Interviewer: A tryptophan, right beside a phenylalanine, stands out on a strand of this site. The target is a GNAT family acetyltransferase from Eubacteriales, and the binder is a 70-residue miniprotein.

The target sequence is: MVLAAARNEADKRIGGSDMFQMRYLAESDKEYWYTLDKHLPEAEFIKKVTDKRGYIILDDEKPIGILRYNMFWDNTPFLTLIYIDFAYHKKGYGRKAMEFWENEMFMVKAL

The starting binder is: GKRRIYVYFLVIGDDEEDFREYREELEERLNERFPDADFKVGIEFLDPDDDEDADERAERIAEEVRREYA

Modelled complex:
């Protein structure tokens, strides 16, 4: 009886999409980036692009959030900021981004 | 002695309910994988409706870490 049988109500739940992705931030992402990370100085945005220290978070090729990090010399933490778009809050995307970053930075070769 | 390495996540738009004991598990995995270092992992979940700017919180975390090395 469902008119749009291809529409899957499970897609509205967190487990409905297998297309979680992260990609490097590009300058063309500036408008989207600043809908979320409103206070980042433009010079720092450019550095994140140039140094590959920024990412766009995607689900099914749709932007859903951002990630950026700083790496400092001794006595400075690795600080990673993850900002999920309002429409996608409380769906576990922050956890997936943390797990991606862990694997990207620390675990890829060891496993 | 071992180098202390701090790893902090500031997460906006999710909360602790979607994150089991990930902080402790990550810290353990890092220390087992890299025994020449002493990792400390922190994770904070920020409410986008709070007044605190994430950059201001990050600066305070960095300052707290620097003081621990002093």
């Amino acid at each position: 009886m469902v008119l749009a049988a291809a529409r899957n109500e499970a897609d509205k739940r967190i487990g409905g999409s297998d297309m979680f992705q992260m990609r490097y931030l590009a300058e063309s992402d500036k408008e989207y980036w600043y809908t979320l990370d409103k206070h980042l100085p433009e010079a720092e945005f450019i550095k994140k692009v140039t140094d590959k220290r920024g990412y766009i978070i995607l689900d099914d090729e749709k932007p859903i959030g951002i990630l950026r990090y700083n790496m400092f010399w001794d006595n400075t933490p690795f600080l990673t900021l993850i900002y999920i778009d309002f429409a996608y809050h409380k769906k576990g995307y922050g956890r997936k981004a943390m797990e991606f970053w862990e694997n990207e930075m620390f675990m890829v070769k060891a496993l | 002695g071992k180098r202390r390495i701090y790893v902090y996540f500031l997460v906006i738009g999710d909360d602790e309910e979607d994150f089991r004991e990930y902080r402790e598990e990550l810290e353990e995995r890092l220390n087992e994988r890299f025994p020449d270092a002493d990792f400390k992992v922190g994770i904070e979940f920020l409410d986008p409706d709070d007044d605190e700017d994430a950059d201001e919180r990050a600066e305070r975390i960095a300052e707290e870490v620097r003081r621990e090395y002093a």

How do they meet?

Designer: All structures and outcomes here come from computation, not experiment. The binder's first strand pairs with the target strand running from Phe78 to Ile84. Its first helix lies against target Arg95, Met98 and Glu102, and its second helix flanks the other side of the paired strands.

Interviewer: Each mutant builds on the current lead, initially the starting binder. What do p.Tyr8Lys and p.Tyr69Arg do?

Designer: Computed binding goes down, so neither is kept. Binder Lys8 preserves the backbone hydrogen bonds to target Phe78 and Thr80, but Arg69, on the second helix, gives up the tyrosine's contact with target Asn75. Either edit could be responsible.

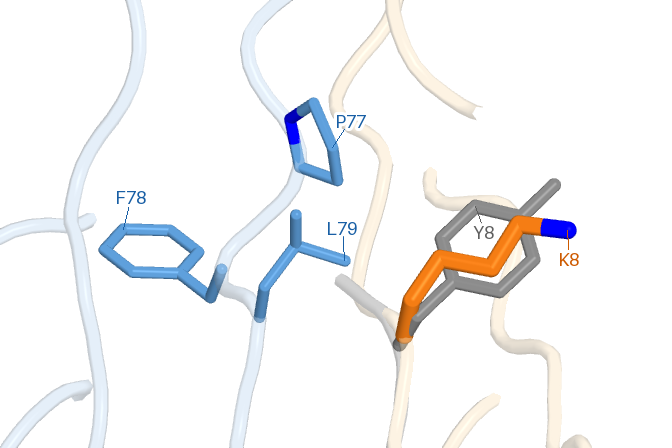
The p.Tyr8Lys edit near target Pro77, Phe78 and Leu79, with the old side chain gray, the new one orange and target residues blue. Throughout, dashed lines are the polar contacts of just the one model drawn; a bond that most other predictions lack is treated as absent in the text.

Interviewer: What about p.Leu10Glu, p.Asp55Glu and p.Tyr69Met?

Designer: This mutant is computed to be unfavorable and is dropped. In the current lead, binder Leu10 touches target Leu81, Asp55 forms a salt bridge with target Arg68, and Tyr69 meets target Asn75. The mutant cannot be placed reliably, so its contacts offer no explanation.

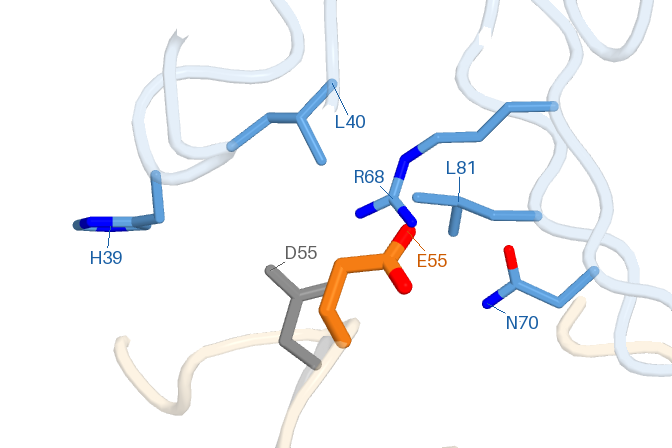
The p.Asp55Glu edit, laid onto the earlier pose, near target His39, Arg68 and Asn70.

Interviewer: And p.Tyr8His, p.Leu10Gln and p.Ile12Val, along the first strand?

Designer: Predicted affinity increases, making this the current lead. The binder shifts, and its residues 8 and 10 now make backbone hydrogen bonds with target Leu79. Binder Gln10 also bonds to the backbone of target Thr80, something a leucine side chain cannot do, while Val12 keeps the isoleucine's contacts. The new pairing may be what helps, but no edit is isolated.

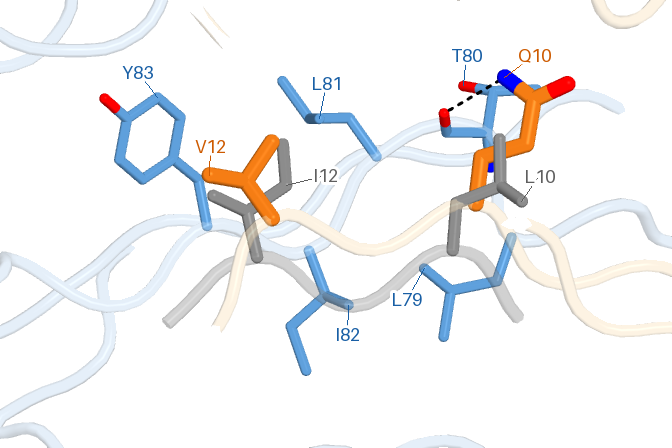
The p.Leu10Gln and p.Ile12Val edits along target Leu79 to Tyr83.

Interviewer: How do p.Tyr6Val and p.Asp53Gln fare?

Designer: They are predicted to destabilize the complex and are left behind. The binder shifts again: its Val6 pairs with target Phe78, while its His8 and Gln10 lose their backbone bonds to target Leu79. In a binder loop, neutral Gln53 lacks the aspartate's salt bridge to target Arg68. Both losses could matter.

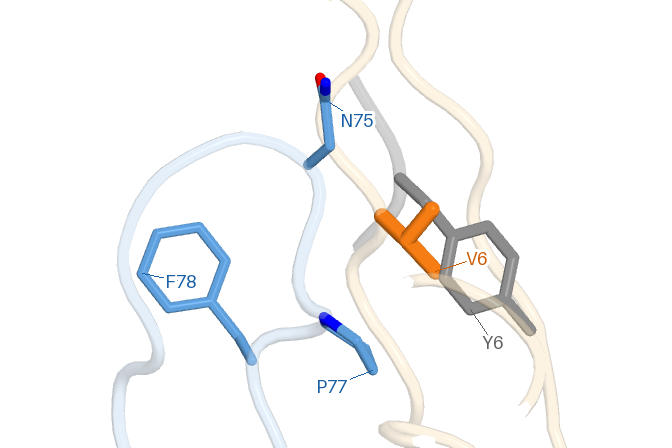
The p.Tyr6Val edit beside target Asn75, Pro77 and Phe78.

Interviewer: What does p.Ile5Arg do alone?

Designer: Computed binding goes up, and the edit is carried forward. Binder Ile5, early in the first strand, has no stable partner in this pose, and arginine only grazes target Asn75. That hardly explains the gain, though attraction to the nearby target Asp74 is plausible.

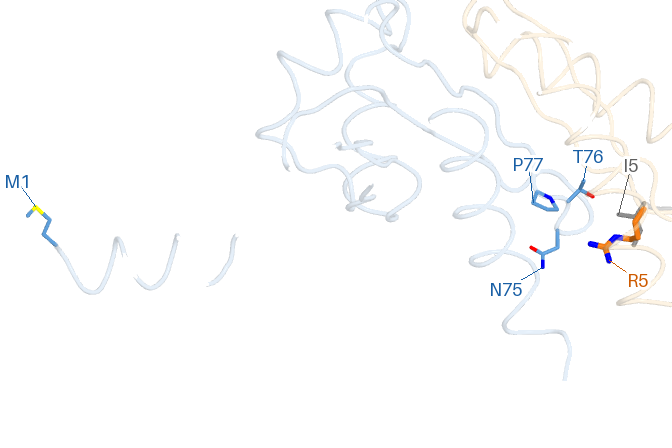
The p.Ile5Arg edit near target Asn75, Thr76 and Pro77.

Interviewer: And p.Ala58Ile, on the second helix?

Designer: Predicted affinity decreases sharply, so alanine stays. Binder Ala58 nestles against target Phe72 and Thr80, whereas isoleucine only brushes target Phe78 and Thr80. Binder Gln10 also loses its bond to the target Thr80 backbone. A branched side chain probably fits poorly where the helix approaches so closely.

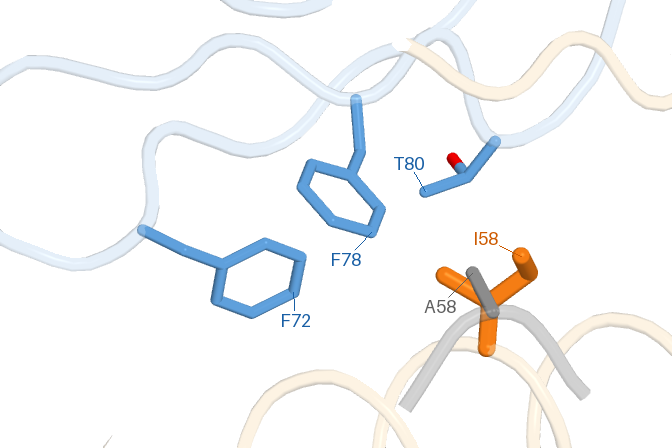
The p.Ala58Ile edit among target Phe72, Phe78 and Thr80.

Interviewer: What about p.Ala58Met at the same spot?

Designer: It is computed to be unfavorable too, though less severely, and is not kept. Methionine retains the contacts with target Phe72 and Thr80 and reaches target Phe78, but binder Tyr6 loses that ring. Flexibility may make extra bulk easier to accommodate, yet the position seems to prefer a small residue.

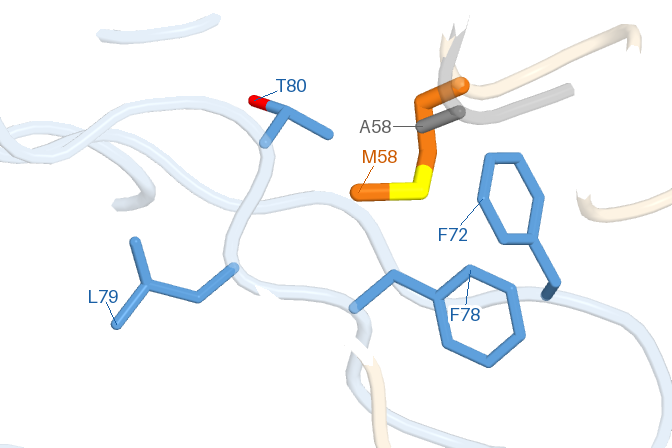
The p.Ala58Met edit with target Phe72, Phe78, Leu79 and Thr80.

Interviewer: What comes of p.Tyr6Phe, p.Phe39Trp and p.Asp51Glu?

Designer: Together they are predicted to stabilize the complex, and all join the current lead. Binder Phe6 stays against target Phe78. The larger Trp39, on the binder's second strand, turns a glancing contact with target Phe106 into real packing, and the longer loop residue Glu51 does likewise with target His39. Binder Arg5 also gains a salt bridge to target Asp74. Added reach may help, though the credit cannot be divided.

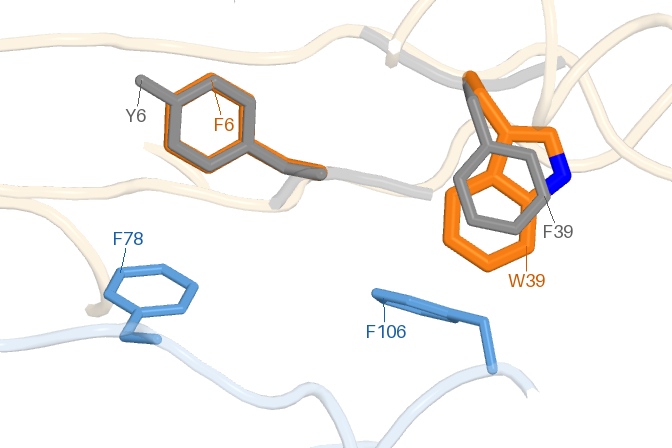
The p.Tyr6Phe and p.Phe39Trp edits with target Phe78 and Phe106.

Interviewer: And p.Val12Leu with p.Val65Ile?

Designer: Predicted affinity is essentially unchanged, so both valines remain. Binder residue 12 still rests against target Leu81 and Tyr83, and residue 65, on the second helix, against target Trp73. Slightly larger hydrocarbon side chains apparently do the same job.

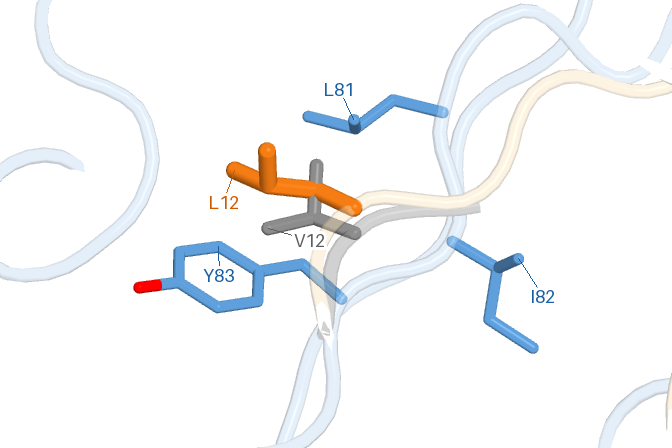
The p.Val12Leu edit beside target Leu81, Ile82 and Tyr83.

Interviewer: How about p.Val12Glu, p.Leu46Phe and p.Ala62Tyr?

Designer: Computed binding goes down steeply, and none is retained. Binder Glu12 trades contact with target Leu81 for a hydrogen bond to target His89. Binder Phe46 reaches target Leu81 and Tyr83, and Tyr62 bonds to target Asp74, which loses its salt bridge with binder Arg5. Crowding by the tyrosine or charge on a nonpolar patch might outweigh the added contacts.

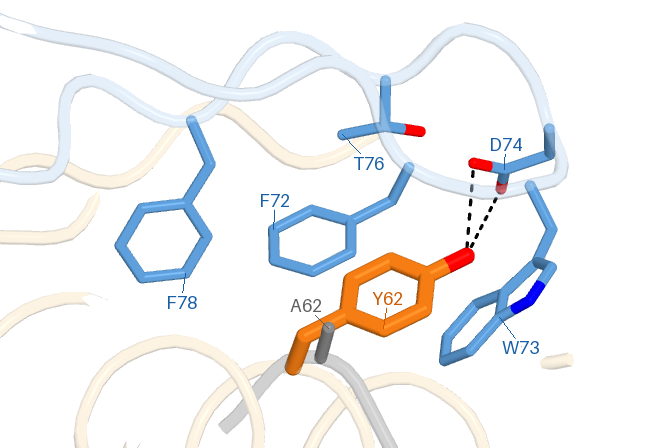
The p.Ala62Tyr edit among target Phe72, Trp73, Asp74 and Phe78.

Interviewer: What do p.Arg3Tyr and p.Glu59Ile give?

Designer: The pair is predicted to destabilize the complex, so the current lead stands. Binder Ile59 touches target Phe72 just as glutamate does. Binder Tyr3 loses the arginine's faint contact with target Asp74, and binder Arg5 loses its bonds to that aspartate, which may be the greater cost.

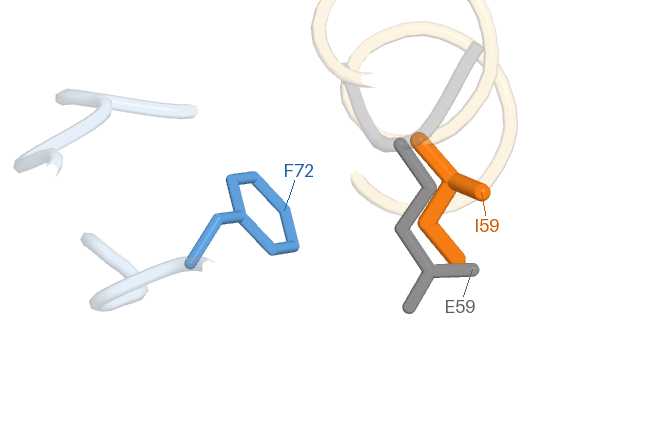
The p.Glu59Ile edit next to target Phe72.

Interviewer: And p.Arg3Lys with p.Leu46Val?

Designer: Predicted affinity decreases greatly, and both are discarded. Binder Lys3 actually gains a salt bridge to target Asp74, while Val46 skims target Leu81 and no longer reaches Thr80. Binder Glu21 loses a salt bridge to target Arg95, but these changes don't readily explain so large a drop.

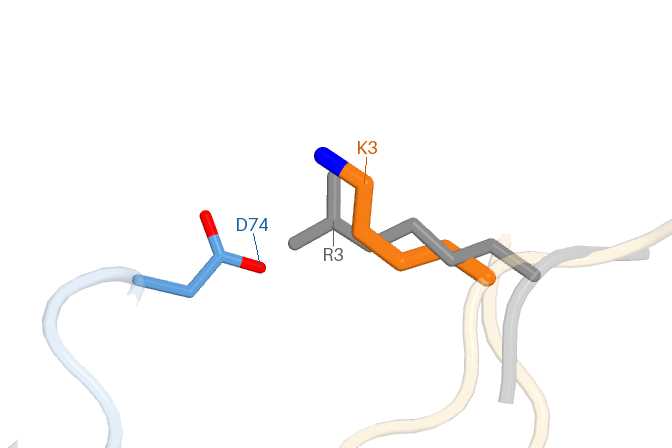
The p.Arg3Lys edit next to target Asp74.

Interviewer: What happens with p.Phe9Ile and p.Leu26Met?

Designer: This mutant is computed to be favorable and becomes the current lead. Binder Ile9 keeps the phenylalanine's contacts with target Leu79 and Met98. On the first helix, Met26 stays against target Glu102 and extends to target Phe106. Isoleucine suits strands and methionine has a flexible reach, so either could contribute.

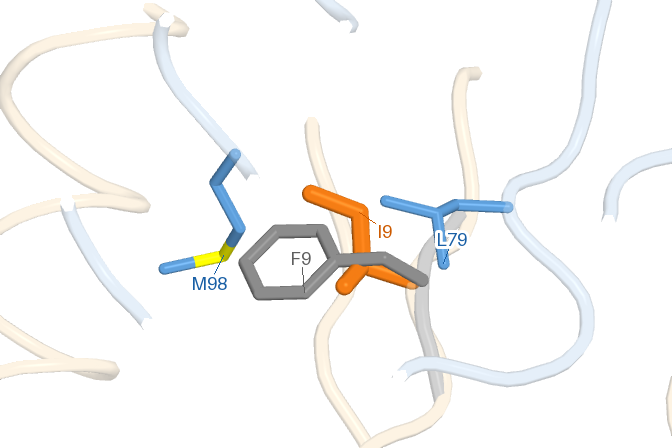
The p.Phe9Ile edit with target Leu79 and Met98.

Interviewer: What of p.Asp55Pro, p.Ala62Thr and p.Val65Gln, all on the second helix?

Designer: They are predicted to destabilize the complex severely and are not adopted. Binder Asp55 makes salt bridges with target Lys48 and Arg68 and hydrogen bonds with target Asn70 and Thr80. Proline loses all of these, lying instead against target Asp37, Leu81 and Tyr83. Binder Thr62 keeps its aromatic neighbors, while Gln65 leaves target Trp73 for Phe78. The lost polar network is a likely contributor.

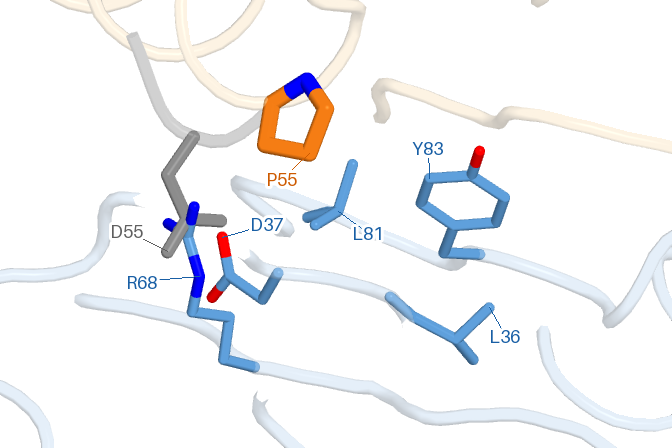
The p.Asp55Pro edit, with the old binder laid onto the new pose, near target Asp37, Arg68, Leu81 and Tyr83.

Interviewer: And p.Phe6Leu, p.Gln10Leu and p.Tyr22Met?

Designer: Computed binding goes down a long way, leaving the current lead in place. Binder Leu6 still meets target Phe78. Binder Leu10 keeps the strand pairing but lacks glutamine's extra bond to target Thr80, and Met22, on the first helix, loses tyrosine's hydrogen bonds to target Met98 and Glu102. Nonpolar contact seems a poor substitute here.

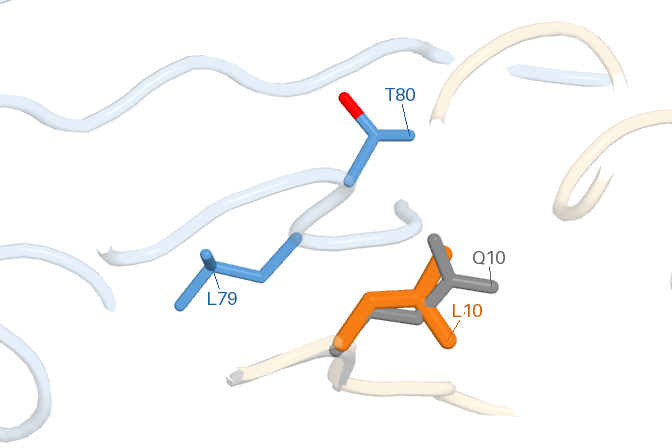
The p.Gln10Leu edit beside target Leu79 and Thr80.

Interviewer: How do p.Val12Ile, p.Tyr22Arg and p.Asp55Pro turn out?

Designer: The combination is computed to be strongly unfavorable and is set aside. Binder Ile12 adds contact with target Leu81, but Pro55 again forfeits the aspartate's network. Binder Arg22 loses the tyrosine's hydrogen bonds and brings positive charge close to target Arg95. Repulsion may compound the missing bonds.

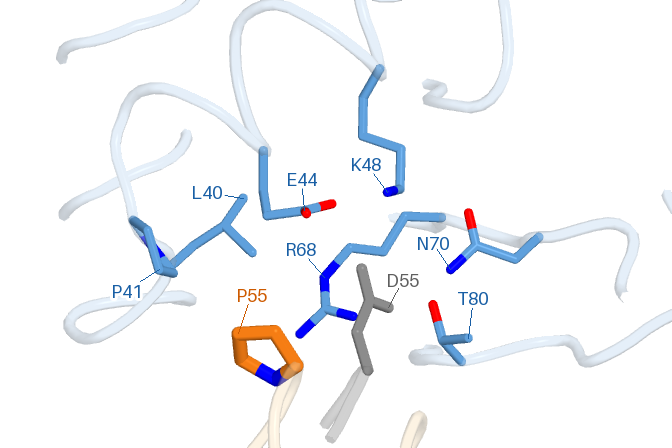
The p.Asp55Pro edit near target Leu40, Pro41, Lys48 and Arg68.

Interviewer: What does p.Met26Phe do?

Designer: Computed binding holds about level, and methionine stays. The ring keeps the contacts with target Glu102 and Phe106 and adds target Trp101, while binder Tyr22 slips off target Arg95. The gain and loss may cancel.

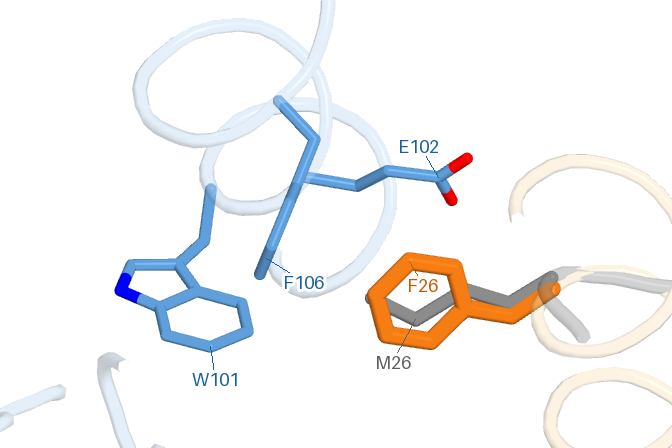
The p.Met26Phe edit among target Trp101, Glu102 and Phe106.

Interviewer: And p.Arg5Ile, p.Gln10Leu and p.Val11Leu?

Designer: Predicted affinity decreases by a wide margin, so none goes forward. Binder Ile5 cannot reproduce arginine's salt bridge to target Asp74 or its hydrogen bond to target Thr76, and Leu10 again lacks the bond to target Thr80. Binder Leu11 reaches target Met98 as well as Ile82, apparently without compensating.

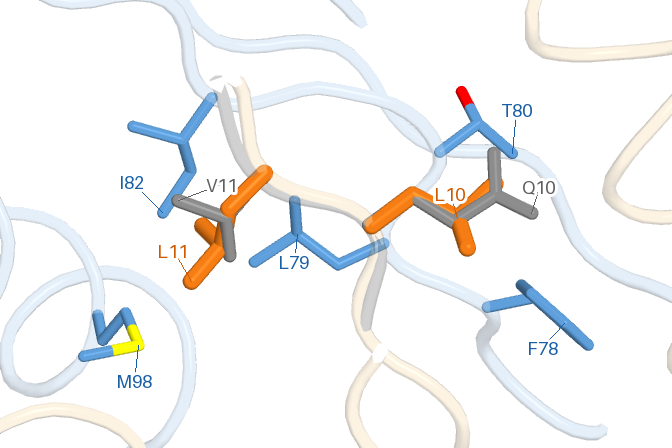
The p.Gln10Leu and p.Val11Leu edits with target Leu79, Thr80, Ile82 and Met98.

Interviewer: What about p.Glu51Asp and p.Ala54Pro?

Designer: They are computed to be roughly neutral, and the current lead is retained. The shorter binder Asp51 scarcely reaches target His39, while Pro54, at the start of the second helix, settles against target Leu81 more fully than alanine. Proline is often tolerated in a helix's first turn, and the effects may offset each other.

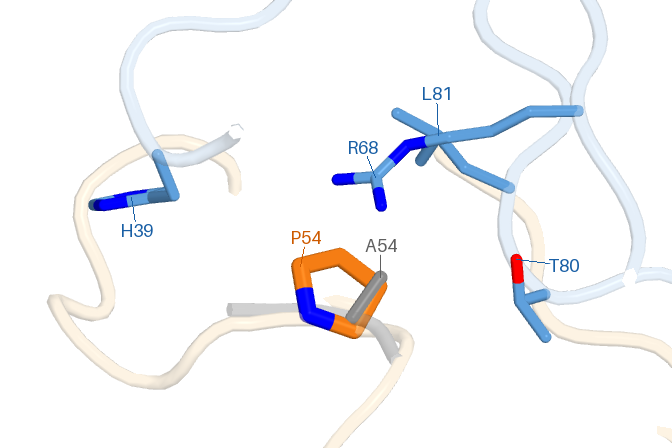
The p.Ala54Pro edit near target His39, Arg68, Thr80 and Leu81.

Interviewer: Which design comes out best overall?

Designer: The one carrying p.Ile5Arg, p.Tyr6Phe, p.Tyr8His, p.Phe9Ile, p.Leu10Gln, p.Ile12Val, p.Leu26Met, p.Phe39Trp and p.Asp51Glu. Its predicted binding is far better than the starting binder's, and its interface is modelled with confidence.

Its sequence is: GKRRRFVHIQVVGDDEEDFREYREEMEERLNERFPDADWKVGIEFLDPDDEEDADERAERIAEEVRREYA

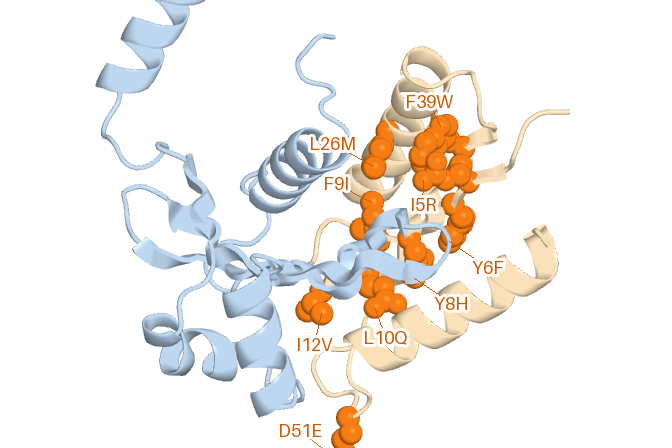
The whole final complex, with the target pale blue, the binder pale orange and side chains that differ from the start as orange spheres.

Interviewer: So what does this target want from a binder?

Designer: The predictions favor a strand whose residues 8, 10 and 12 pair with the backbone of target Leu79 and Ile82, with branched nonpolar side chains at binder positions 9, 11 and 12. They also favor covering target Phe106 with large hydrophobic residues: methionine or phenylalanine at binder position 26, and tryptophan at 39. Valine or isoleucine at binder position 65 suits target Trp73.

Around that core, they favor specific polar partners: binder Arg5 for target Asp74, binder Gln10 for the target Thr80 backbone, binder Tyr22 for target Glu102, and binder Asp55 for target Lys48 and Arg68. Most of these preferences are inferred from combined edits.

They disfavor replacing those polar residues with nonpolar ones, placing positive charge beside target Arg95, and adding bulk where the second helix meets target Phe72. There, alanine is the preferred residue at binder position 58, and probably at 62 as well.